The starting design is an antibody Fv modelled against acyl carrier protein, with its binding loops spread over a largely helical face of the target.

Target sequence: MTTALEQVFADALGIDVGSISDQLAYNSIPQWDSVAHMGLIAQLEDCYGVLLDTDDIIDMSSVAKAREILAKYGVAL

Starting design: VH: QVQLQQSGPRLVRPSQTLSLTCAISGDSITSRLKIWSWIRQSPSRGLEWLGRTLYLWRWDNEYAVSVKSRITVNPDTSRNQFTLQLNSVTPEDTALYYCARTSKSLGPLAFDYWGQGTLVTVSS VL: QSALTQPASVSGSPGQSITISCTGTSSDVGGLNRATWYQQHPDKAPKVLLYYVDKRPSGVSSRFSGSKSGNTASLTISGLQAEDQADYHCSSYASGLGHVFGGGTKLTVL

Binder residues carry a VH or VL label and are numbered sequentially along each chain. At the centre of the site, VH Leu33, Leu54 and Leu56 gather around target Met38, while VH Ile35, VH Pro108 and VL Tyr93 meet target Val35. Polar contacts border this patch: VH Arg52 and Asp60 hydrogen-bond to target Ser34, and VH Arg32 and Lys104 pair with target Glu45. VL also reaches the target around Gly14 and Pro30.

All structures and outcomes here come from comparing computed models, and none has been measured.

## VL R34F

The VL R34F mutation in CDR-L1 outperforms the starting design in silico. Arginine donated a hydrogen bond to the backbone of target Leu13, whereas phenylalanine lies across target Ala12, Leu13 and Gly14. VL Ser95 gains a hydrogen bond to target Asp33, and VL Leu32 loses contact with target Asp11. A flat ring appears to suit this uncharged stretch, and the candidate becomes the running best.

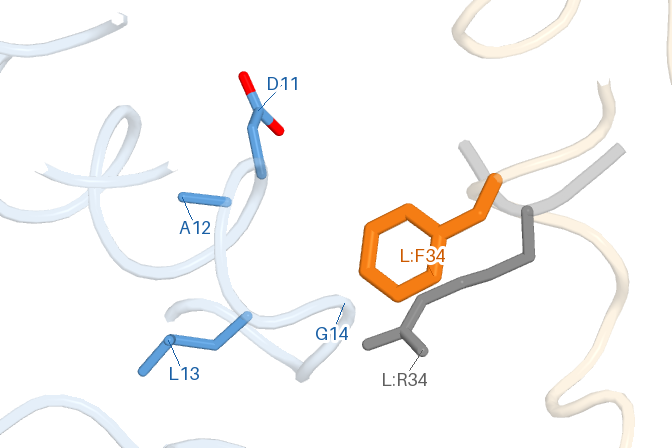
VL R34F beside target Asp11 through Gly14, with the old side chain gray, the new one orange and target residues blue. Here and below, any dashes link polar atoms that lie close in one sampled model; the description keeps to bonds found in a majority of the models.

## VH K34A

With VH K34A in CDR-H1, the candidate performs on a par with the running best. Lysine and alanine both merely graze target Met38, so the long, charged side chain seems to add little. The mutation is not kept.

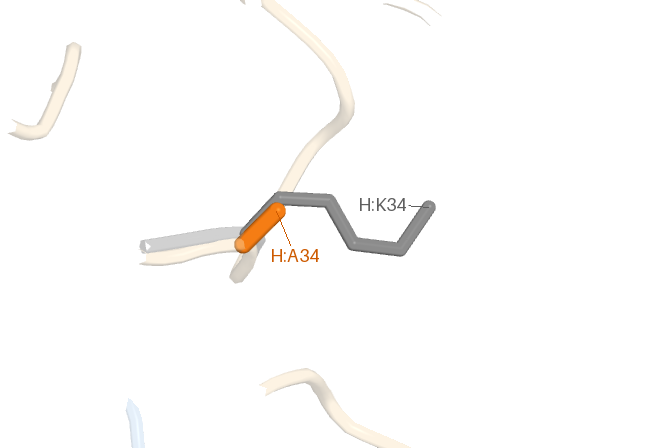
VH K34A, with no target residue near enough to be drawn.

## VH R52W

VH R52W, in CDR-H2, underperforms the running best. The hydrogen bond to target Ser34 gives way to packing against target Val35, and the binder shifts. New contacts form with target His37, Ile57 and Ile58, but VH Arg32 loses its links to target Glu45 and Leu52. The added packing apparently cannot repay the lost polar contacts.

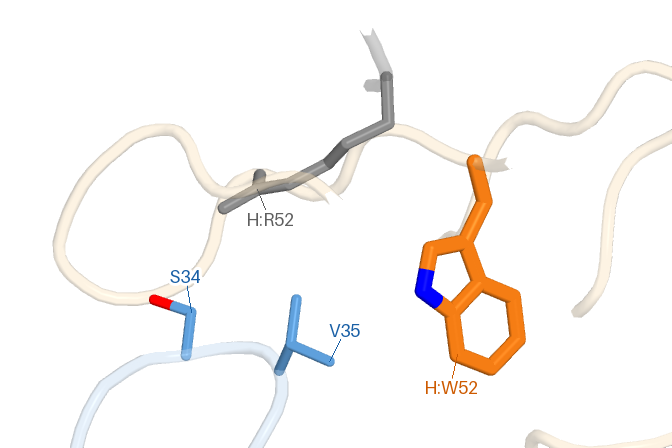
VH R52W beside target Ser34 and Val35.

## VH R32S

Shortening a CDR-H1 side chain through VH R32S gives a candidate that underperforms by a wide margin. Arginine formed both a salt bridge with target Glu45 and a hydrogen bond to the backbone of target Leu52. With serine, the binder cannot be placed reliably, which suggests that arginine's reach and charge help fix its orientation.

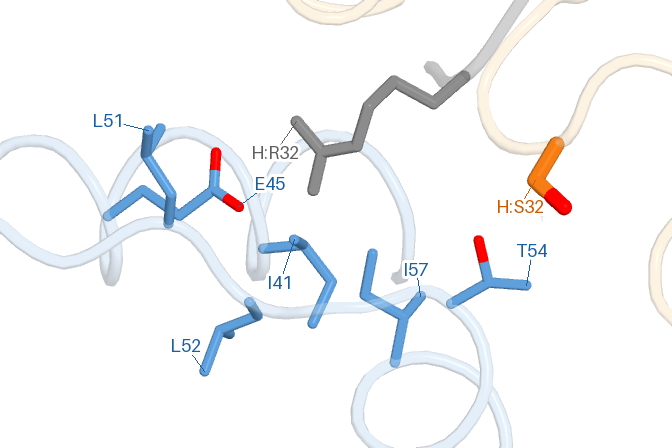
VH R32S with nearby target residues, including Glu45 and Leu52.

## VL Y52H

The candidate carrying VL Y52H in CDR-L2 greatly underperforms the running best. Tyrosine only brushed target Gln43, and histidine makes no consistent contact. Elsewhere, VH Pro108, VL Phe34 and VL Ser95 lose packing against target Val35, Gly14 and Pro30 respectively, although VH Arg52 and Trp57 gain some. The faint local contact does not explain so large a drop.

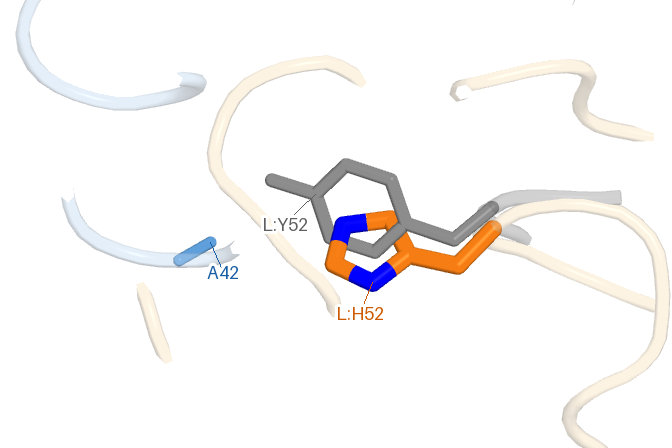
VL Y52H near target Ala42, with the old binder superimposed on the new pose.

## VL Y93S

In CDR-L3, VL Y93S underperforms severely. Tyrosine hydrogen-bonded to target Asp33 while resting against target Val35, and without it the model finds no dependable arrangement. Serine retains a hydroxyl but is probably too short to serve either partner.

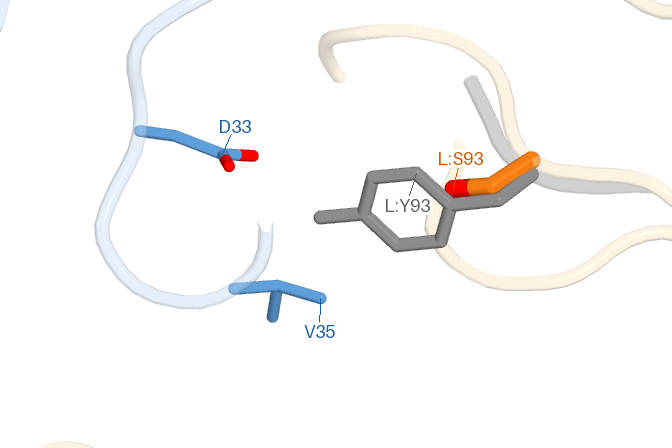
VL Y93S near target Asp33 and Val35, with the variant superimposed on the earlier pose.

## VL F34M

VL F34M leaves the candidate far behind the running best in silico. Where phenylalanine covered target Ala12, Leu13 and Gly14, methionine reaches only the alanine, and VL Ser95 loses its hydrogen bond to target Asp33. Hydrophobic character alone seems insufficient here, since the broad ring outperforms both flexible chains, charged or not.

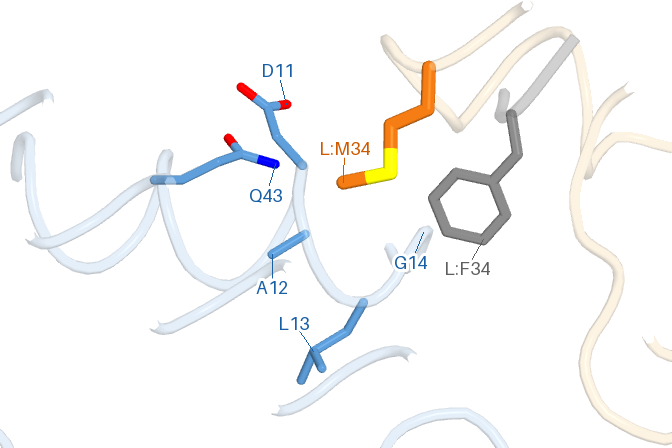
VL F34M with target Asp11 through Gly14 and Gln43.

## VL Y93W

Enlarging the ring with VL Y93W yields a candidate that underperforms heavily. Tyrosine's defined contacts with target Asp33 and Val35 give way to an uncertain placement of the whole binder. Tryptophan is aromatic too, but its bulk and differently positioned hydrogen-bond donor may fit poorly.

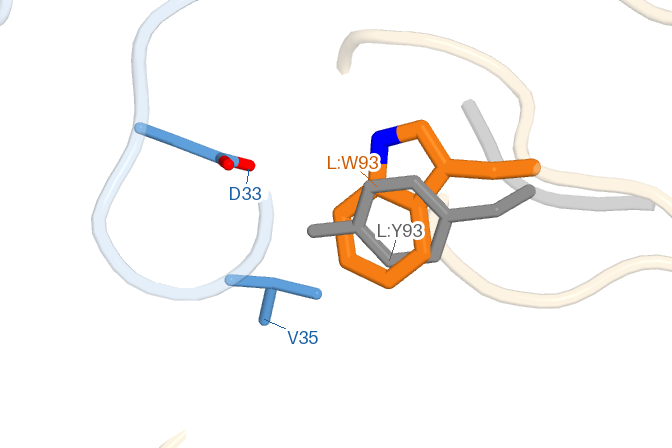
VL Y93W overlaid on the earlier pose, beside target Asp33 and Val35.

## VL Y93R

VL Y93R introduces a positive charge and also underperforms by a large margin. Arginine forms a salt bridge with target Asp33 and still touches target Val35, which VH Arg52 now meets as well. However, VH Leu54 loses target Met38, VL Phe34 loses target Gly14, and VL Ser95 loses its hydrogen bond to the backbone of target Pro30. An attractive charge pair seems to come at the expense of the surrounding fit, and tyrosine stays.

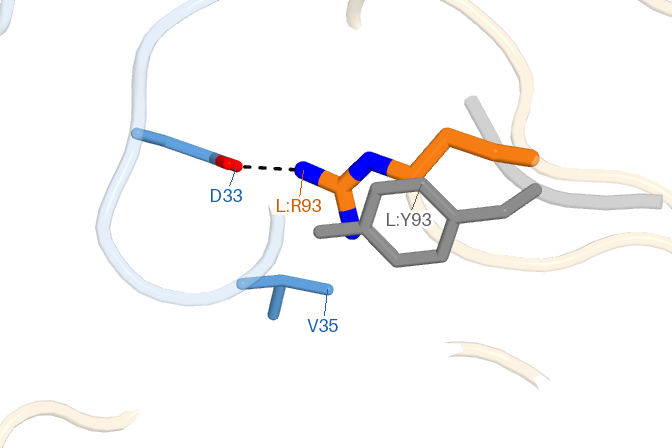
VL Y93R beside target Asp33 and Val35.

## VL H99W

The CDR-L3 mutation VL H99W outperforms the running best. Histidine had no lasting contact, but tryptophan reaches target Val35, which VH Pro108 relinquishes. VL Asn33 also settles against target Gly14 and hydrogen-bonds to its backbone. The larger ring plausibly covers the nonpolar valine better, and the mutation joins VL R34F in the running best.

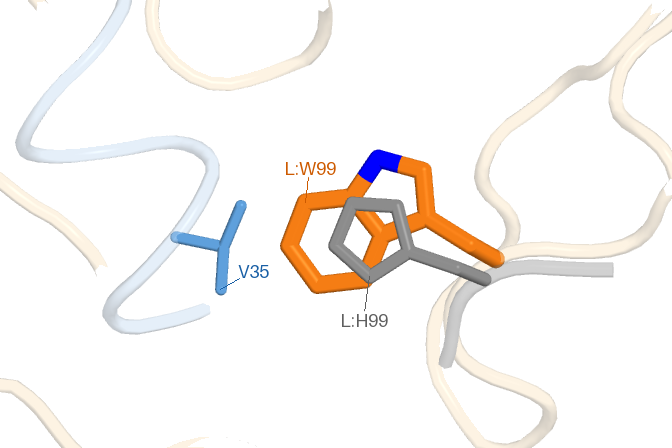
VL H99W beside target Val35.

## VL S95H

Performance in silico is essentially unchanged by VL S95H in CDR-L3. Histidine preserves serine's hydrogen bonds to target Asp33 and the backbone of target Pro30. It adds packing against that aspartate, while VL Asn33 loses packing against target Gly14. Either polar side chain seems adequate, and serine is retained.

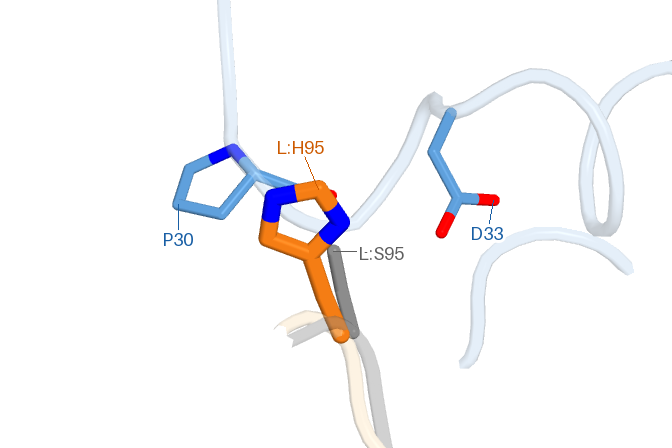
VL S95H beside target Pro30 and Asp33.

## VL Y93W alongside VL Trp99

Applied to the running best that now contains VL Trp99, VL Y93W again underperforms drastically. Tyrosine engaged target Asp33 and Val35, whereas the tryptophan candidate has no trustworthy pose. The preference for tyrosine holds in both backgrounds.

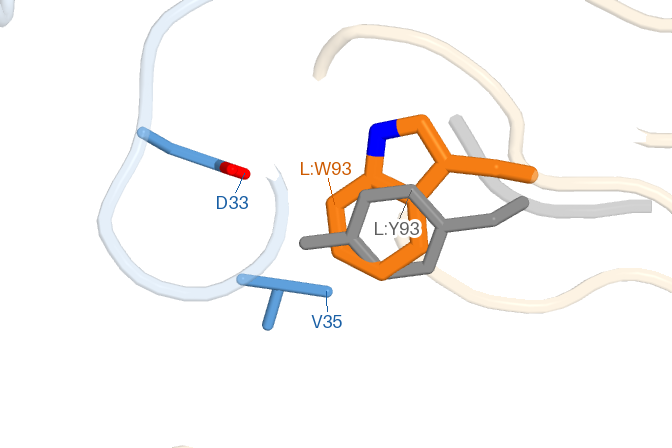
VL Y93W near target Asp33 and Val35, with the variant placed on the earlier design's pose.

## VL N33L

VL N33L in CDR-L1 roughly matches the running best. Leucine stays against target Gly14 but cannot make asparagine's hydrogen bond to its backbone, and VH Leu54 picks up contact with target Ser34. The bond may be worth little, or its loss may be offset. Asparagine remains.

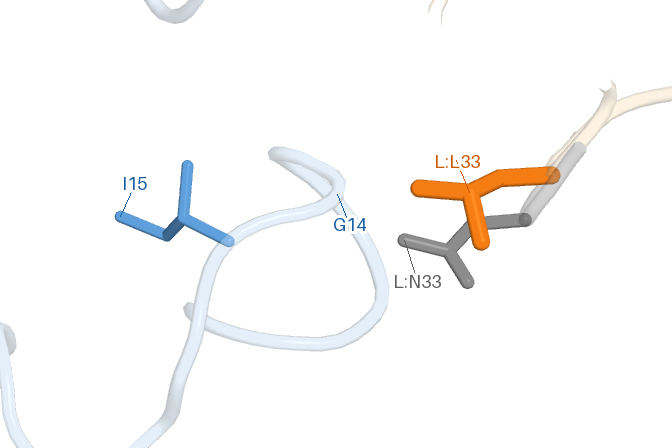
VL N33L beside target Gly14 and Ile15.

## VH L56K

Placing a charge in CDR-H2 with VH L56K makes the candidate underperform sharply. In the running best, leucine lightly touches target His37 and Ile57. Lysine instead forms a salt bridge with target Asp53, and the binder adopts a different pose. The new pairing may favor an arrangement that fits less well overall.

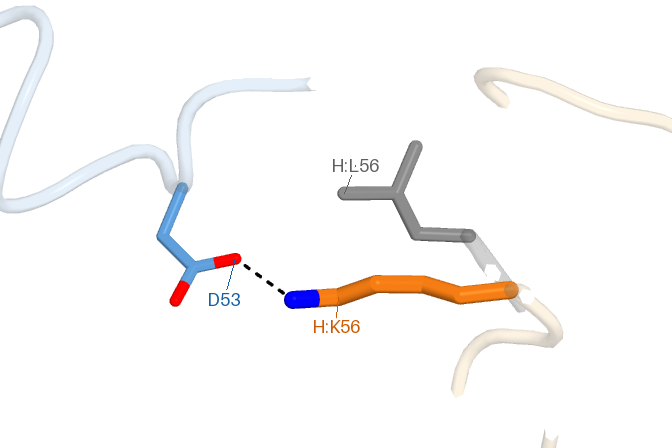
VL L56K's counterpart position on the heavy chain, VH L56K, is shown near target Asp53, with the old binder superimposed on the new pose.

## VH L109Y

With VH L109Y in CDR-H3, the candidate outperforms the running best by a wide margin. Leucine scarcely reached target Val35, while tyrosine rests against it. VH Pro108 regains its contact with that valine, and VH Leu54 adds one with target Ser34. The ring probably fills space that leucine left open, and the mutation is carried forward.

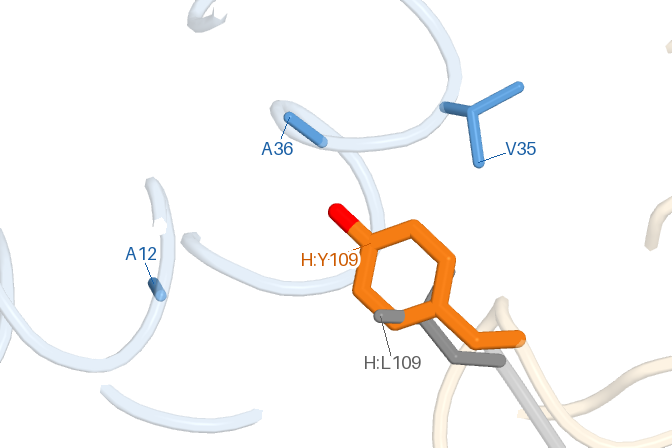
VH L109Y with target Ala12, Val35 and Ala36.

## VH L54H

VH L54H in CDR-H2 strongly underperforms the new running best. Leucine lay against target Ser34 and Met38, and histidine keeps only the latter. VH Leu56 trades target Met38 for Ile58, while VH Arg52 gains contact with target Val35. A polar ring likely disturbs the nonpolar cluster around the methionine, and leucine is kept.

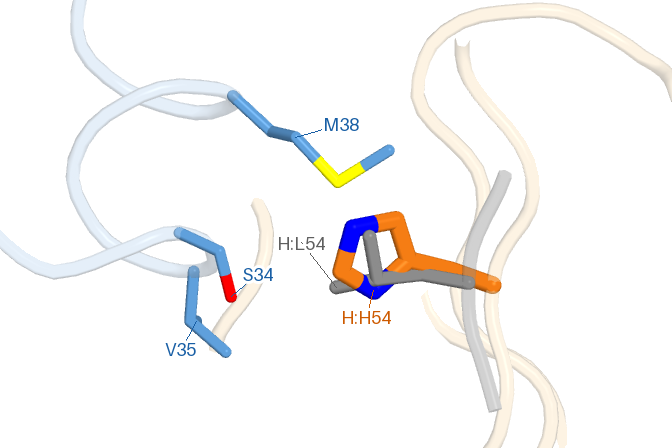
VH L54H beside target Ser34, Val35 and Met38.

## The best design and the target's preferences

The best design combines VL R34F, VL H99W and VH L109Y. It far outperforms the start in silico, and its interface is predicted with confidence.

Final design: VH: QVQLQQSGPRLVRPSQTLSLTCAISGDSITSRLKIWSWIRQSPSRGLEWLGRTLYLWRWDNEYAVSVKSRITVNPDTSRNQFTLQLNSVTPEDTALYYCARTSKSLGPYAFDYWGQGTLVTVSS VL: QSALTQPASVSGSPGQSITISCTGTSSDVGGLNFATWYQQHPDKAPKVLLYYVDKRPSGVSSRFSGSKSGNTASLTISGLQAEDQADYHCSSYASGLGWVFGGGTKLTVL

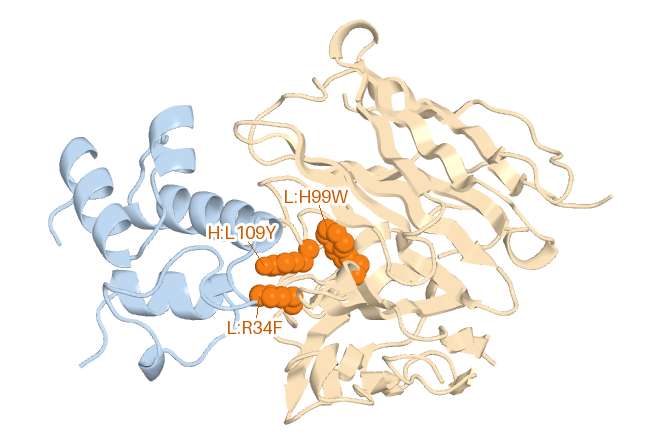
The final complex, with the target pale blue, the binder pale orange and side chains that differ from the start as orange spheres.

The predictions favor aromatic cover at two places on the target: VH Tyr109 and VL Trp99 against target Val35, and VL Phe34 across target Ala12 to Gly14. Around target Met38 they retain an aliphatic cluster of VH Leu33, Ile35, Leu54 and Leu56.

They also favor polar side chains of particular reach and shape: VH Arg32 for target Glu45 and the Leu52 backbone, VH Arg52 for target Ser34, and VL Tyr93 for target Asp33. VL Tyr52, which hydrogen-bonds to target Gln43 in the final model, is preferred over histidine. VH position 34 and VL positions 33 and 95 tolerate the substitutions tried.

The models argue against shortening the polar anchors, swapping them for tryptophan, or putting polar side chains in place of the CDR-H2 leucines. They likewise disfavor a new salt bridge when it costs the surrounding fit.